# Substitutions in a nanobody against UPF0146 protein DRN47_06300

The starting design is a nanobody that sits against helices and adjoining loops of its target, UPF0146 protein DRN47_06300 from the TACK group.

Target sequence: MTNSSFYKELALFIFQNFRNAKKIIELGVGFSPQTAIKLRQLLPRIEIIVVDKNPEALKGLDSYGLKAVQDDLFNPKLEIYRSTDLLYSIHPPLELIEPMKNLAERVKALLLIKPLSEDAYFYGFYKWKQVKLSPCTLYLWRNE

Starting nanobody: EVQLVESGGGLVQAGGSLRLSCVASGIILSESVNAWYRQPPGNERDWVATIYEDVTLYADSVKGRFTVSRDNAKNTLYLQMNSLEPEDTATYYCWDYKDDIWGQGTLVTVSS

Co-folded model of the target and the binder:
Amino acid sequence: MTNSSFYKELALFIFQNFRNAKKIIELGVGFSPQTAIKLRQLLPRIEIIVVDKNPEALKGLDSYGLKAVQDDLFNPKLEIYRSTDLLYSIHPPLELIEPMKNLAERVKALLLIKPLSEDAYFYGFYKWKQVKLSPCTLYLWRNE
Amino acid sequence: EVQLVESGGGLVQAGGSLRLSCVASGIILSESVNAWYRQPPGNERDWVATIYEDVTLYADSVKGRFTVSRDNAKNTLYLQMNSLEPEDTATYYCWDYKDDIWGQGTLVTVSS
């Protein structure tokens, strides 16, 4: 699956499963905002925020109808994330996965992660729900 | 060739109705998300309505007045527009998500 095809399929998956969401945030958008851009097309009414610590990654994204916010996920500003229905992250650094999980728990949001292949093994994702988006596996964290 | 062709636009007085059609060829609408957008004169393209399987979504400005539907046997997307207002004046475009294509548009003019 090409990167372009994956971003389109992920956006469609989010639309299909979270179309009633009022607020969705991509954590660690980096230089790959394609999922958020496509999701904006599918869900024009909702608040979509993209977050990265690197301000260069955020330049120009507001022109796509996205709110681009700089934040450090090791020390997140919680007001950004309050009332979020879904947090998602694509290929986050391994060390940010547990901070992202803690953030999701604090604000009572769902968290969906597409890890790098090696990181799925190292982090383990114990008690996360596996979600197939063939050929990839995603991991969903739901607060209990 | 993959193509979306809108029709049904025209001049109508306020309070009137129009039905827009969008005929697809080279793609199957029922396998995708489809939407109507509109571009008022001198303005950006605004979302109007979306249909996916049996789910429909509407912009607040048209909810209750417009109805999006799809005839899968005819591979055609429809927009029924009732209680038209001058602010509905725009070129209306259909859109297909799967192939990311737009039609050429059909002009709707609502006079007072």

Numbering runs sequentially along each chain, not by an antibody scheme. In the binder's CDR3, Tyr97 and Lys98 hold target Lys8, while Trp95 rests on target Gln41. Binder Val33 and Tyr52 share target Phe15, and framework Trp47 lies against target Pro44 and Arg45. All structures and effects on binding here are a prediction model's estimates, not measurements.

## Proline in place of Ala59

What does a stiffer CDR2 backbone do? By the model, binding is about as likely as before. Neither residue keeps a steady contact, although the nanobody sits differently. The start remains the working design.

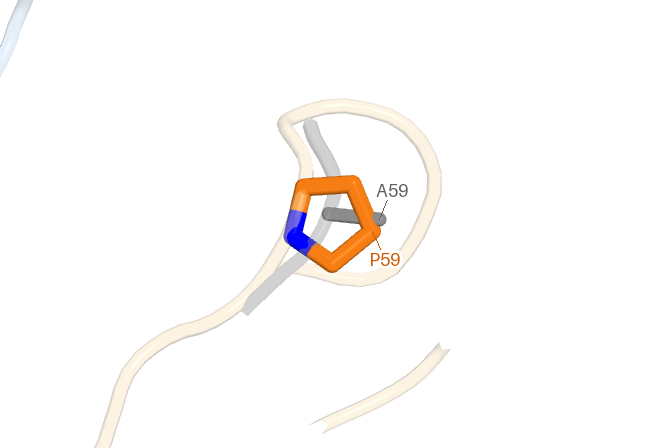
Proline (orange) in place of Ala59 (gray), with the old binder laid onto the new pose; target residues, blue elsewhere, are too distant to appear. The close-ups each come from a single predicted structure, whose polar contacts are dashed; the text counts only contacts that most of the models share.

## Arginine in place of Asp99

How does a charge reversal in CDR3 fare? The variant is far less likely to bind, by the model. Asp99 only grazes target Lys8, yet with arginine no reliable pose emerges. Repulsion from that lysine is one possible cause.

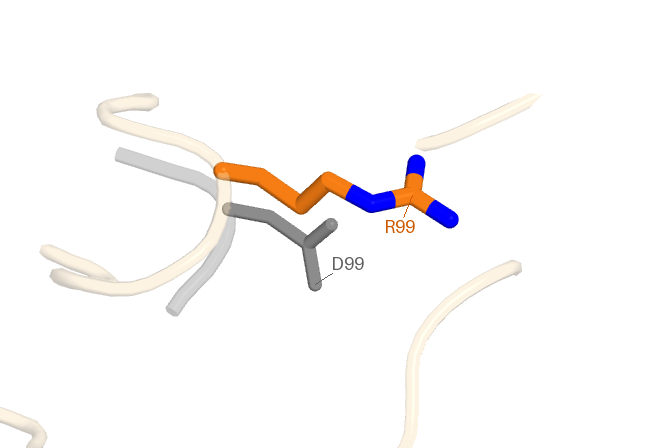
Arginine in place of Asp99, with no target residue near enough to draw.

## Glutamine in place of Lys98

What if this CDR3 residue becomes neutral and polar? The model makes binding far less likely. Lys98 hydrogen-bonds to target Lys8 through its backbone, which glutamine could also do, so that contact does not explain why the variant cannot be placed confidently.

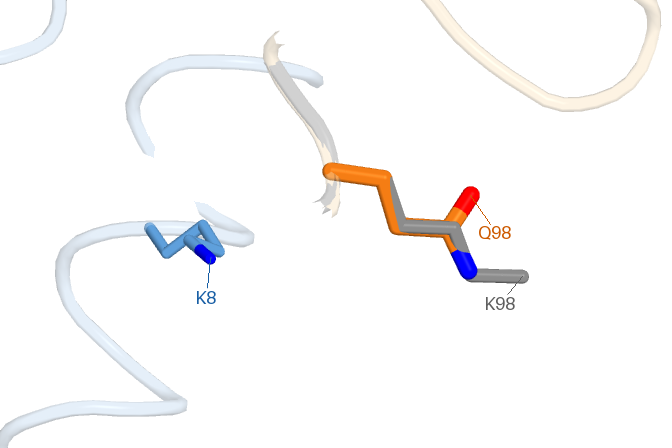
Glutamine in place of Lys98, laid onto the earlier pose beside target Lys8.

## Leucine in place of Lys98

And a hydrophobic residue there? This one is more likely to bind, by the model, and becomes the working design. The backbone bond to target Lys8 persists. Perhaps the site suits hydrocarbon, which leucine and lysine's long stem supply better than glutamine, and leucine also avoids pairing like charges.

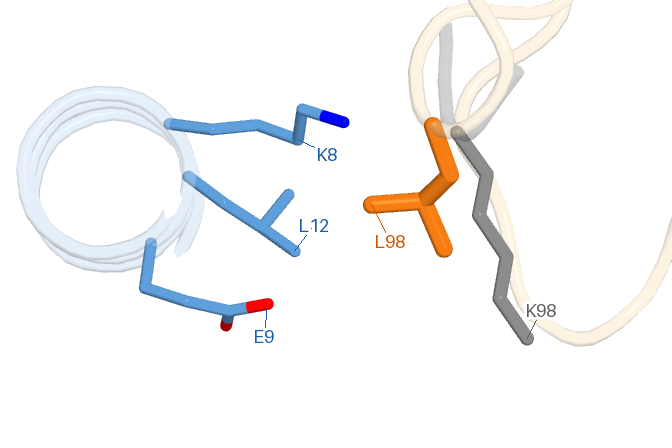
Leucine in place of Lys98, near target Lys8, Glu9 and Leu12.

## Aspartate in place of Glu31

Does a shorter acid in CDR1 matter? The predicted chance of binding hardly moves. Neither side chain steadily touches the target, and the working design keeps glutamate.

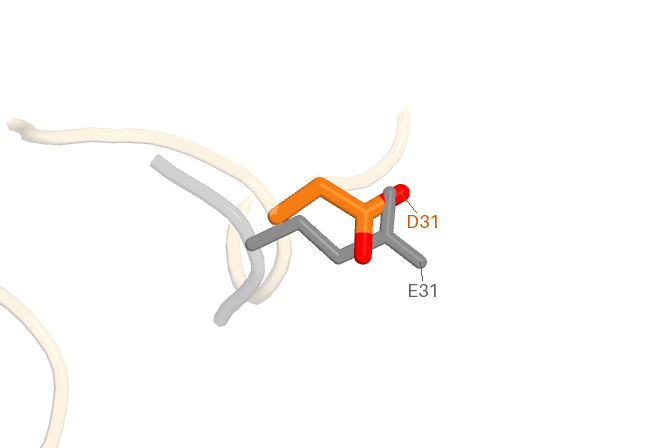
Aspartate in place of Glu31, with no target residue within drawing range.

## Phenylalanine in place of Tyr52, glutamate in place of Tyr97

What follows from replacing tyrosines in CDR2 and CDR3? Binding becomes far less likely in the model, with no dependable pose. Tyr52 had hydrogen-bonded to target Gln16; Tyr97 had bonded to the backbone of target Lys8 and nestled against Lys8, Leu12, Lys38 and Leu42. An acid probably suits that largely hydrocarbon surface poorly, but this round cannot separate the substitutions.

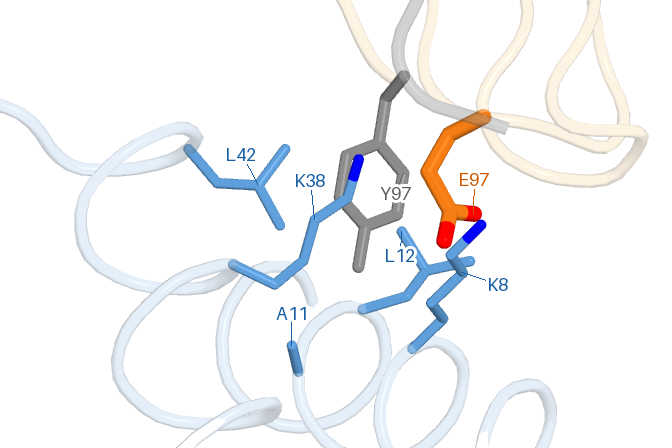
Glutamate in place of Tyr97, among target Lys8, Leu12, Lys38 and Leu42.

## Leucine in place of Tyr97

How does an aliphatic side chain compare here? By the model, it is far less likely to bind, and its placement is uncertain. Leucine lacks both the flat ring and the hydroxyl that reaches the backbone of target Lys8, suggesting that hydrophobicity alone is insufficient.

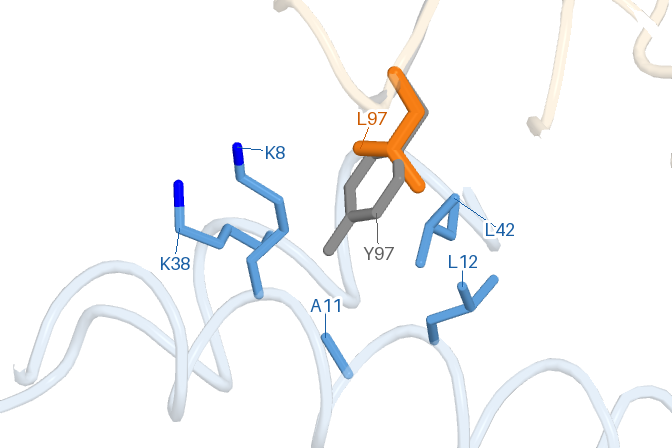
Leucine in place of Tyr97, laid onto the earlier pose among target Lys8, Leu12, Lys38 and Leu42.

## Aspartate in place of Glu31, proline in place of Ala59

What happens when these two come together? The pair is more likely to bind, by the model, and both enter the working design. Asp31 has no steady contact, and Pro59 just brushes target Arg45. Elsewhere, binder Leu57 settles onto target Phe15, while binder Asp60 loses its salt bridge to target Arg45. A shift in CDR2 may be responsible, though neither substitution helped alone.

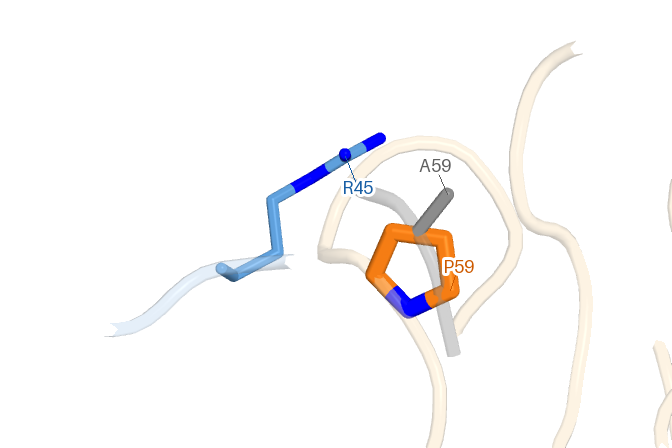
Proline in place of Ala59, beside target Arg45.

## Methionine in place of Tyr52, lysine in place of Leu98

What do two flexible side chains bring? The model finds binding less likely, and the pose changes. Tyr52 had lain against target Phe15 and Gln16, whereas Met52 meets target Lys8, Leu12, Lys38 and Leu42. Binder position 98 loses its hold on target Lys8. Either substitution could drive the move.

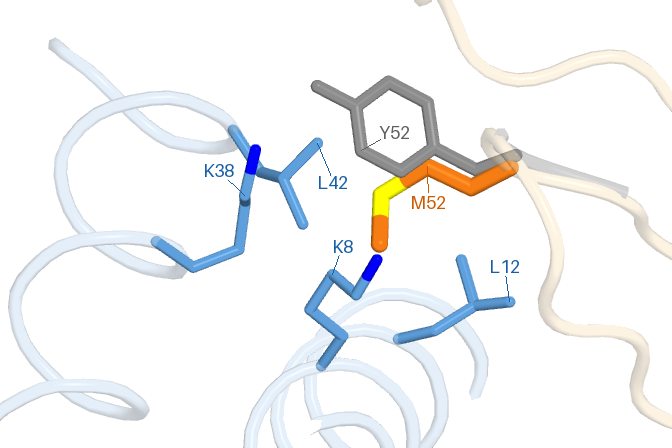
Methionine in place of Tyr52 near target Lys8, Leu12, Lys38 and Leu42, with the old binder laid onto the new pose.

## Tyrosine in place of Leu57

How is a ring received at this CDR2 position? Binding is far less likely, by the model. Leucine rests against target Phe15, but tyrosine only skims Phe15 and Arg19, and binder Tyr52 takes over from Val55 against that arginine. The larger, more polar side chain probably fits poorly.

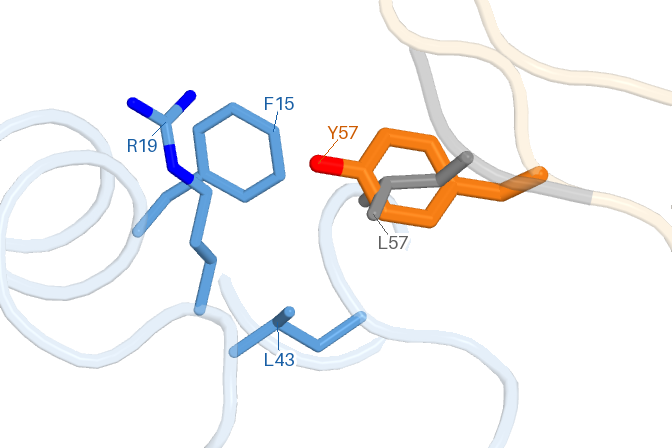
Tyrosine in place of Leu57, near target Phe15, Arg19 and Leu43.

## Isoleucine in place of Leu57, alanine in place of Tyr97

What of different branching in CDR2 and a small residue in CDR3? The model judges binding far less likely and settles on no trustworthy pose. Leu57 had covered target Phe15, and alanine cannot span target Lys8, Lys38 and Leu42 as tyrosine does. The missing ring is a plausible cause, though isoleucine is untested alone.

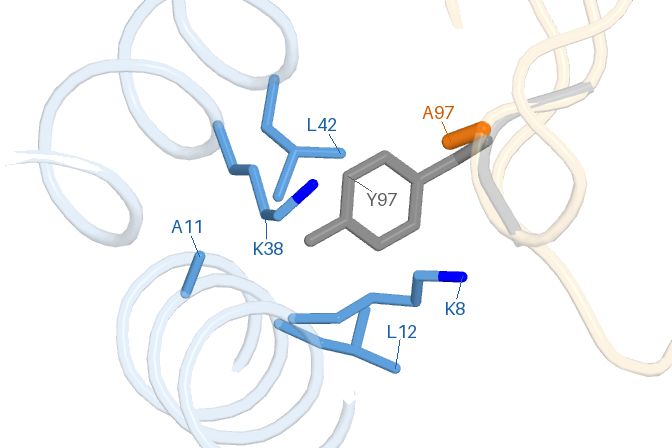
Alanine in place of Tyr97, laid onto the earlier pose among target Lys8, Leu12, Lys38 and Leu42.

## Threonine in place of Val55

What does trading a methyl for a hydroxyl do in CDR2? It makes binding more likely, by the model, and the working design takes it on. Like valine, threonine lies against target Arg19, but it also hydrogen-bonds to it. Keeping the shape while offering arginine an oxygen probably explains the gain.

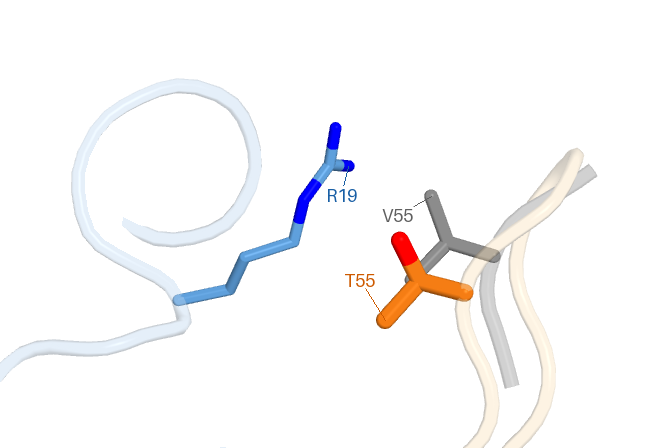
Threonine in place of Val55, beside target Arg19.

## Valine in place of Thr55, lysine in place of Leu98

What if two starting residues return? The variant is far less likely to bind, by the model. In a changed pose, binder position 55 leaves target Arg19 for Lys8, Glu9 and Leu12, and binder position 98 loses its backbone bond. This agrees with the separate gains from threonine and leucine.

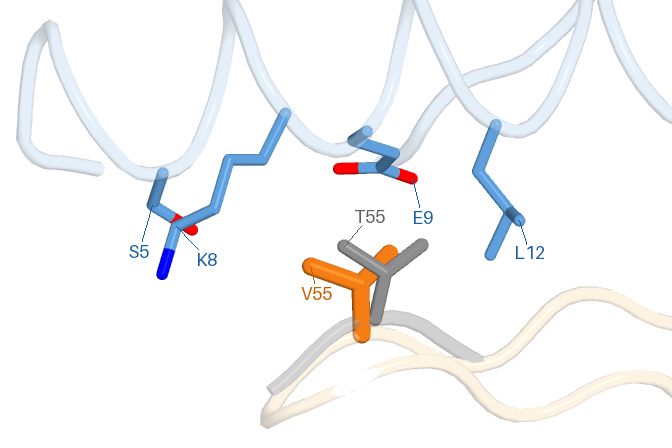
Valine in place of Thr55 near target Ser5, Lys8, Glu9 and Leu12, with the old binder laid onto the new pose.

## Tyrosine in place of Trp95, histidine in place of Tyr97

How do other rings fare in CDR3? Predicted binding becomes far less likely, without a convincing pose. Smaller rings may cover less of target Gln41, where Trp95 rests, and of the target Lys8, Lys38 and Leu42 patch. Their separate effects are unknown.

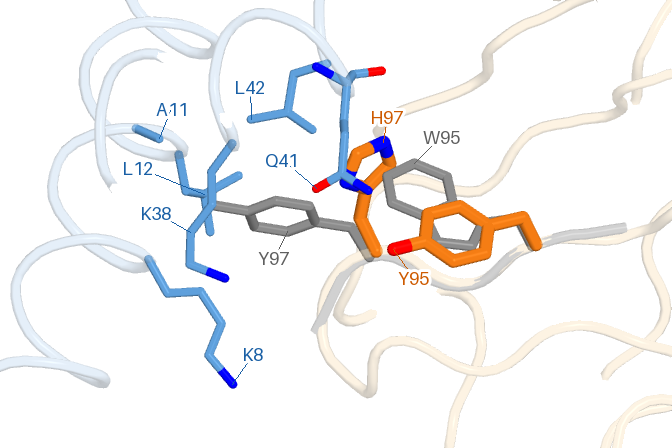
Tyrosine in place of Trp95 and histidine in place of Tyr97, laid onto the earlier pose near target Lys8, Lys38, Gln41 and Leu42.

## Phenylalanine in place of Tyr97

What if only the hydroxyl goes? The design is less likely to bind, by the model. The ring keeps its packing and adds target Leu12, but the hydrogen bond to the backbone of target Lys8 disappears. The drop is milder than with leucine, suggesting that ring and hydroxyl both contribute.

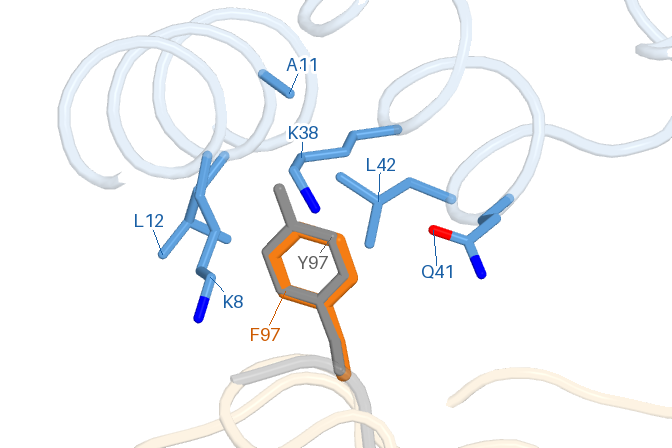
Phenylalanine in place of Tyr97, among target Lys8, Leu12, Lys38 and Leu42.

## Alanine in place of Pro59, phenylalanine in place of Trp95

How do a freer backbone and a smaller ring combine? The model rates binding far less likely. Phe95 still meets target Gln41, while Ala59 loses proline's light touch on target Arg45. That arginine's salt bridge passes from binder Asp46 to Asp60, and binder Leu57 leaves target Phe15. Proline may therefore help position CDR2, though the ring change could matter too.

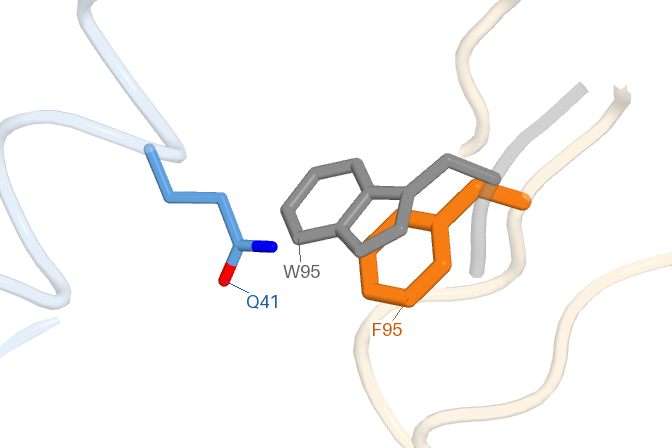
Phenylalanine in place of Trp95, beside target Gln41.

## Methionine in place of Val33, proline in place of Asp100

What about a longer CDR1 side chain and a stiffer CDR3? Binding is far less likely, by the model, and the pose is unresolved. Val33 had fitted against target Phe15 and Leu42, while Asp100 scarcely reached target Gln41. Methionine may crowd the interface, or proline may distort the loop.

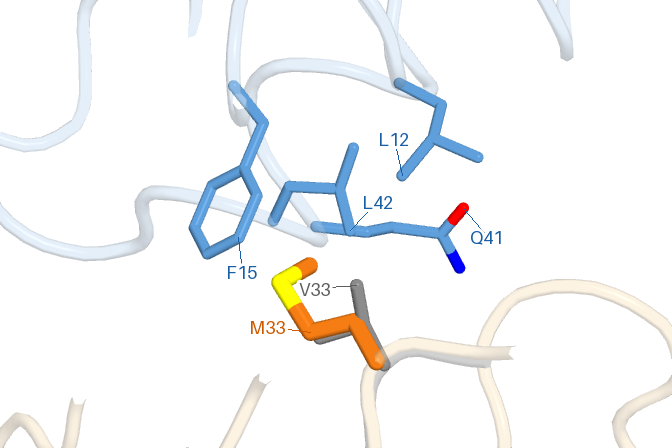
Methionine in place of Val33, laid onto the earlier pose near target Leu12, Phe15, Gln41 and Leu42.

## Glycine in place of Thr55, valine in place of Leu98

What comes of trimming both side chains? The result is less likely to bind, by the model. Glycine gives up target Arg19, and binder Tyr52 leaves target Gln16 to hydrogen-bond with that arginine. Val98 keeps the backbone bond to target Lys8. The contacts point toward glycine as the cause, without isolating it.

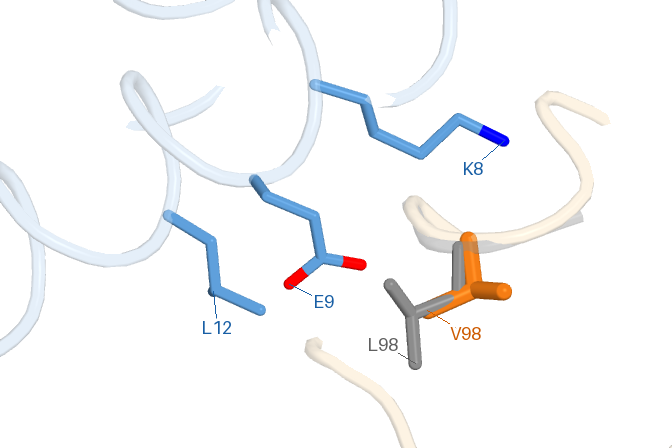
Valine in place of Leu98, near target Lys8, Glu9 and Leu12.

## What this target wants from a binder

The best design carries aspartate in place of Glu31, threonine in place of Val55, proline in place of Ala59 and leucine in place of Lys98. By the model, it is far more likely to bind than the start, with moderate confidence in its interface.

Final nanobody: EVQLVESGGGLVQAGGSLRLSCVASGIILSDSVNAWYRQPPGNERDWVATIYEDTTLYPDSVKGRFTVSRDNAKNTLYLQMNSLEPEDTATYYCWDYLDDIWGQGTLVTVSS

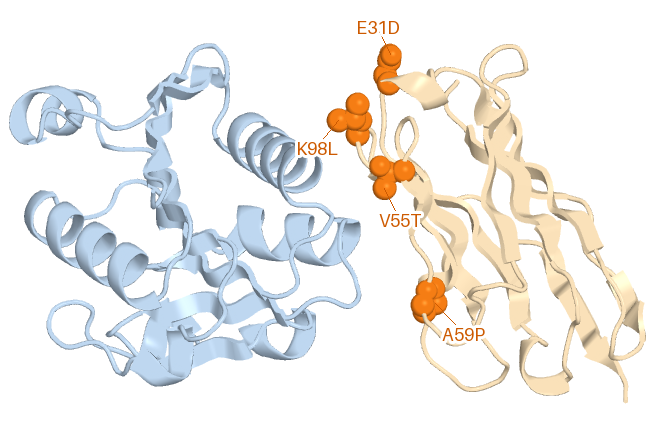
The final complex, with the target pale blue, the binder pale orange and side chains that differ from the start as orange spheres.

The predictions favor tyrosine at binder position 97, with its ring against target Lys8, Lys38 and Leu42 and its hydroxyl bonded to the Lys8 backbone. They also favor leucine at 98, threonine at 55 to pair with target Arg19, and leucine at 57 against target Phe15. Binder Asp31 and Pro59 help as a pair, for reasons the contacts leave unclear.

The remaining interface sets binder Val33 and Tyr52 on target Phe15, binder Trp95 on target Gln41, and framework Asp46 and Trp47 at target Arg45, though none of these is tested alone. The predictions advise against replacing Tyr97, and against tyrosine at binder position 57, glutamine at 98 or arginine at 99.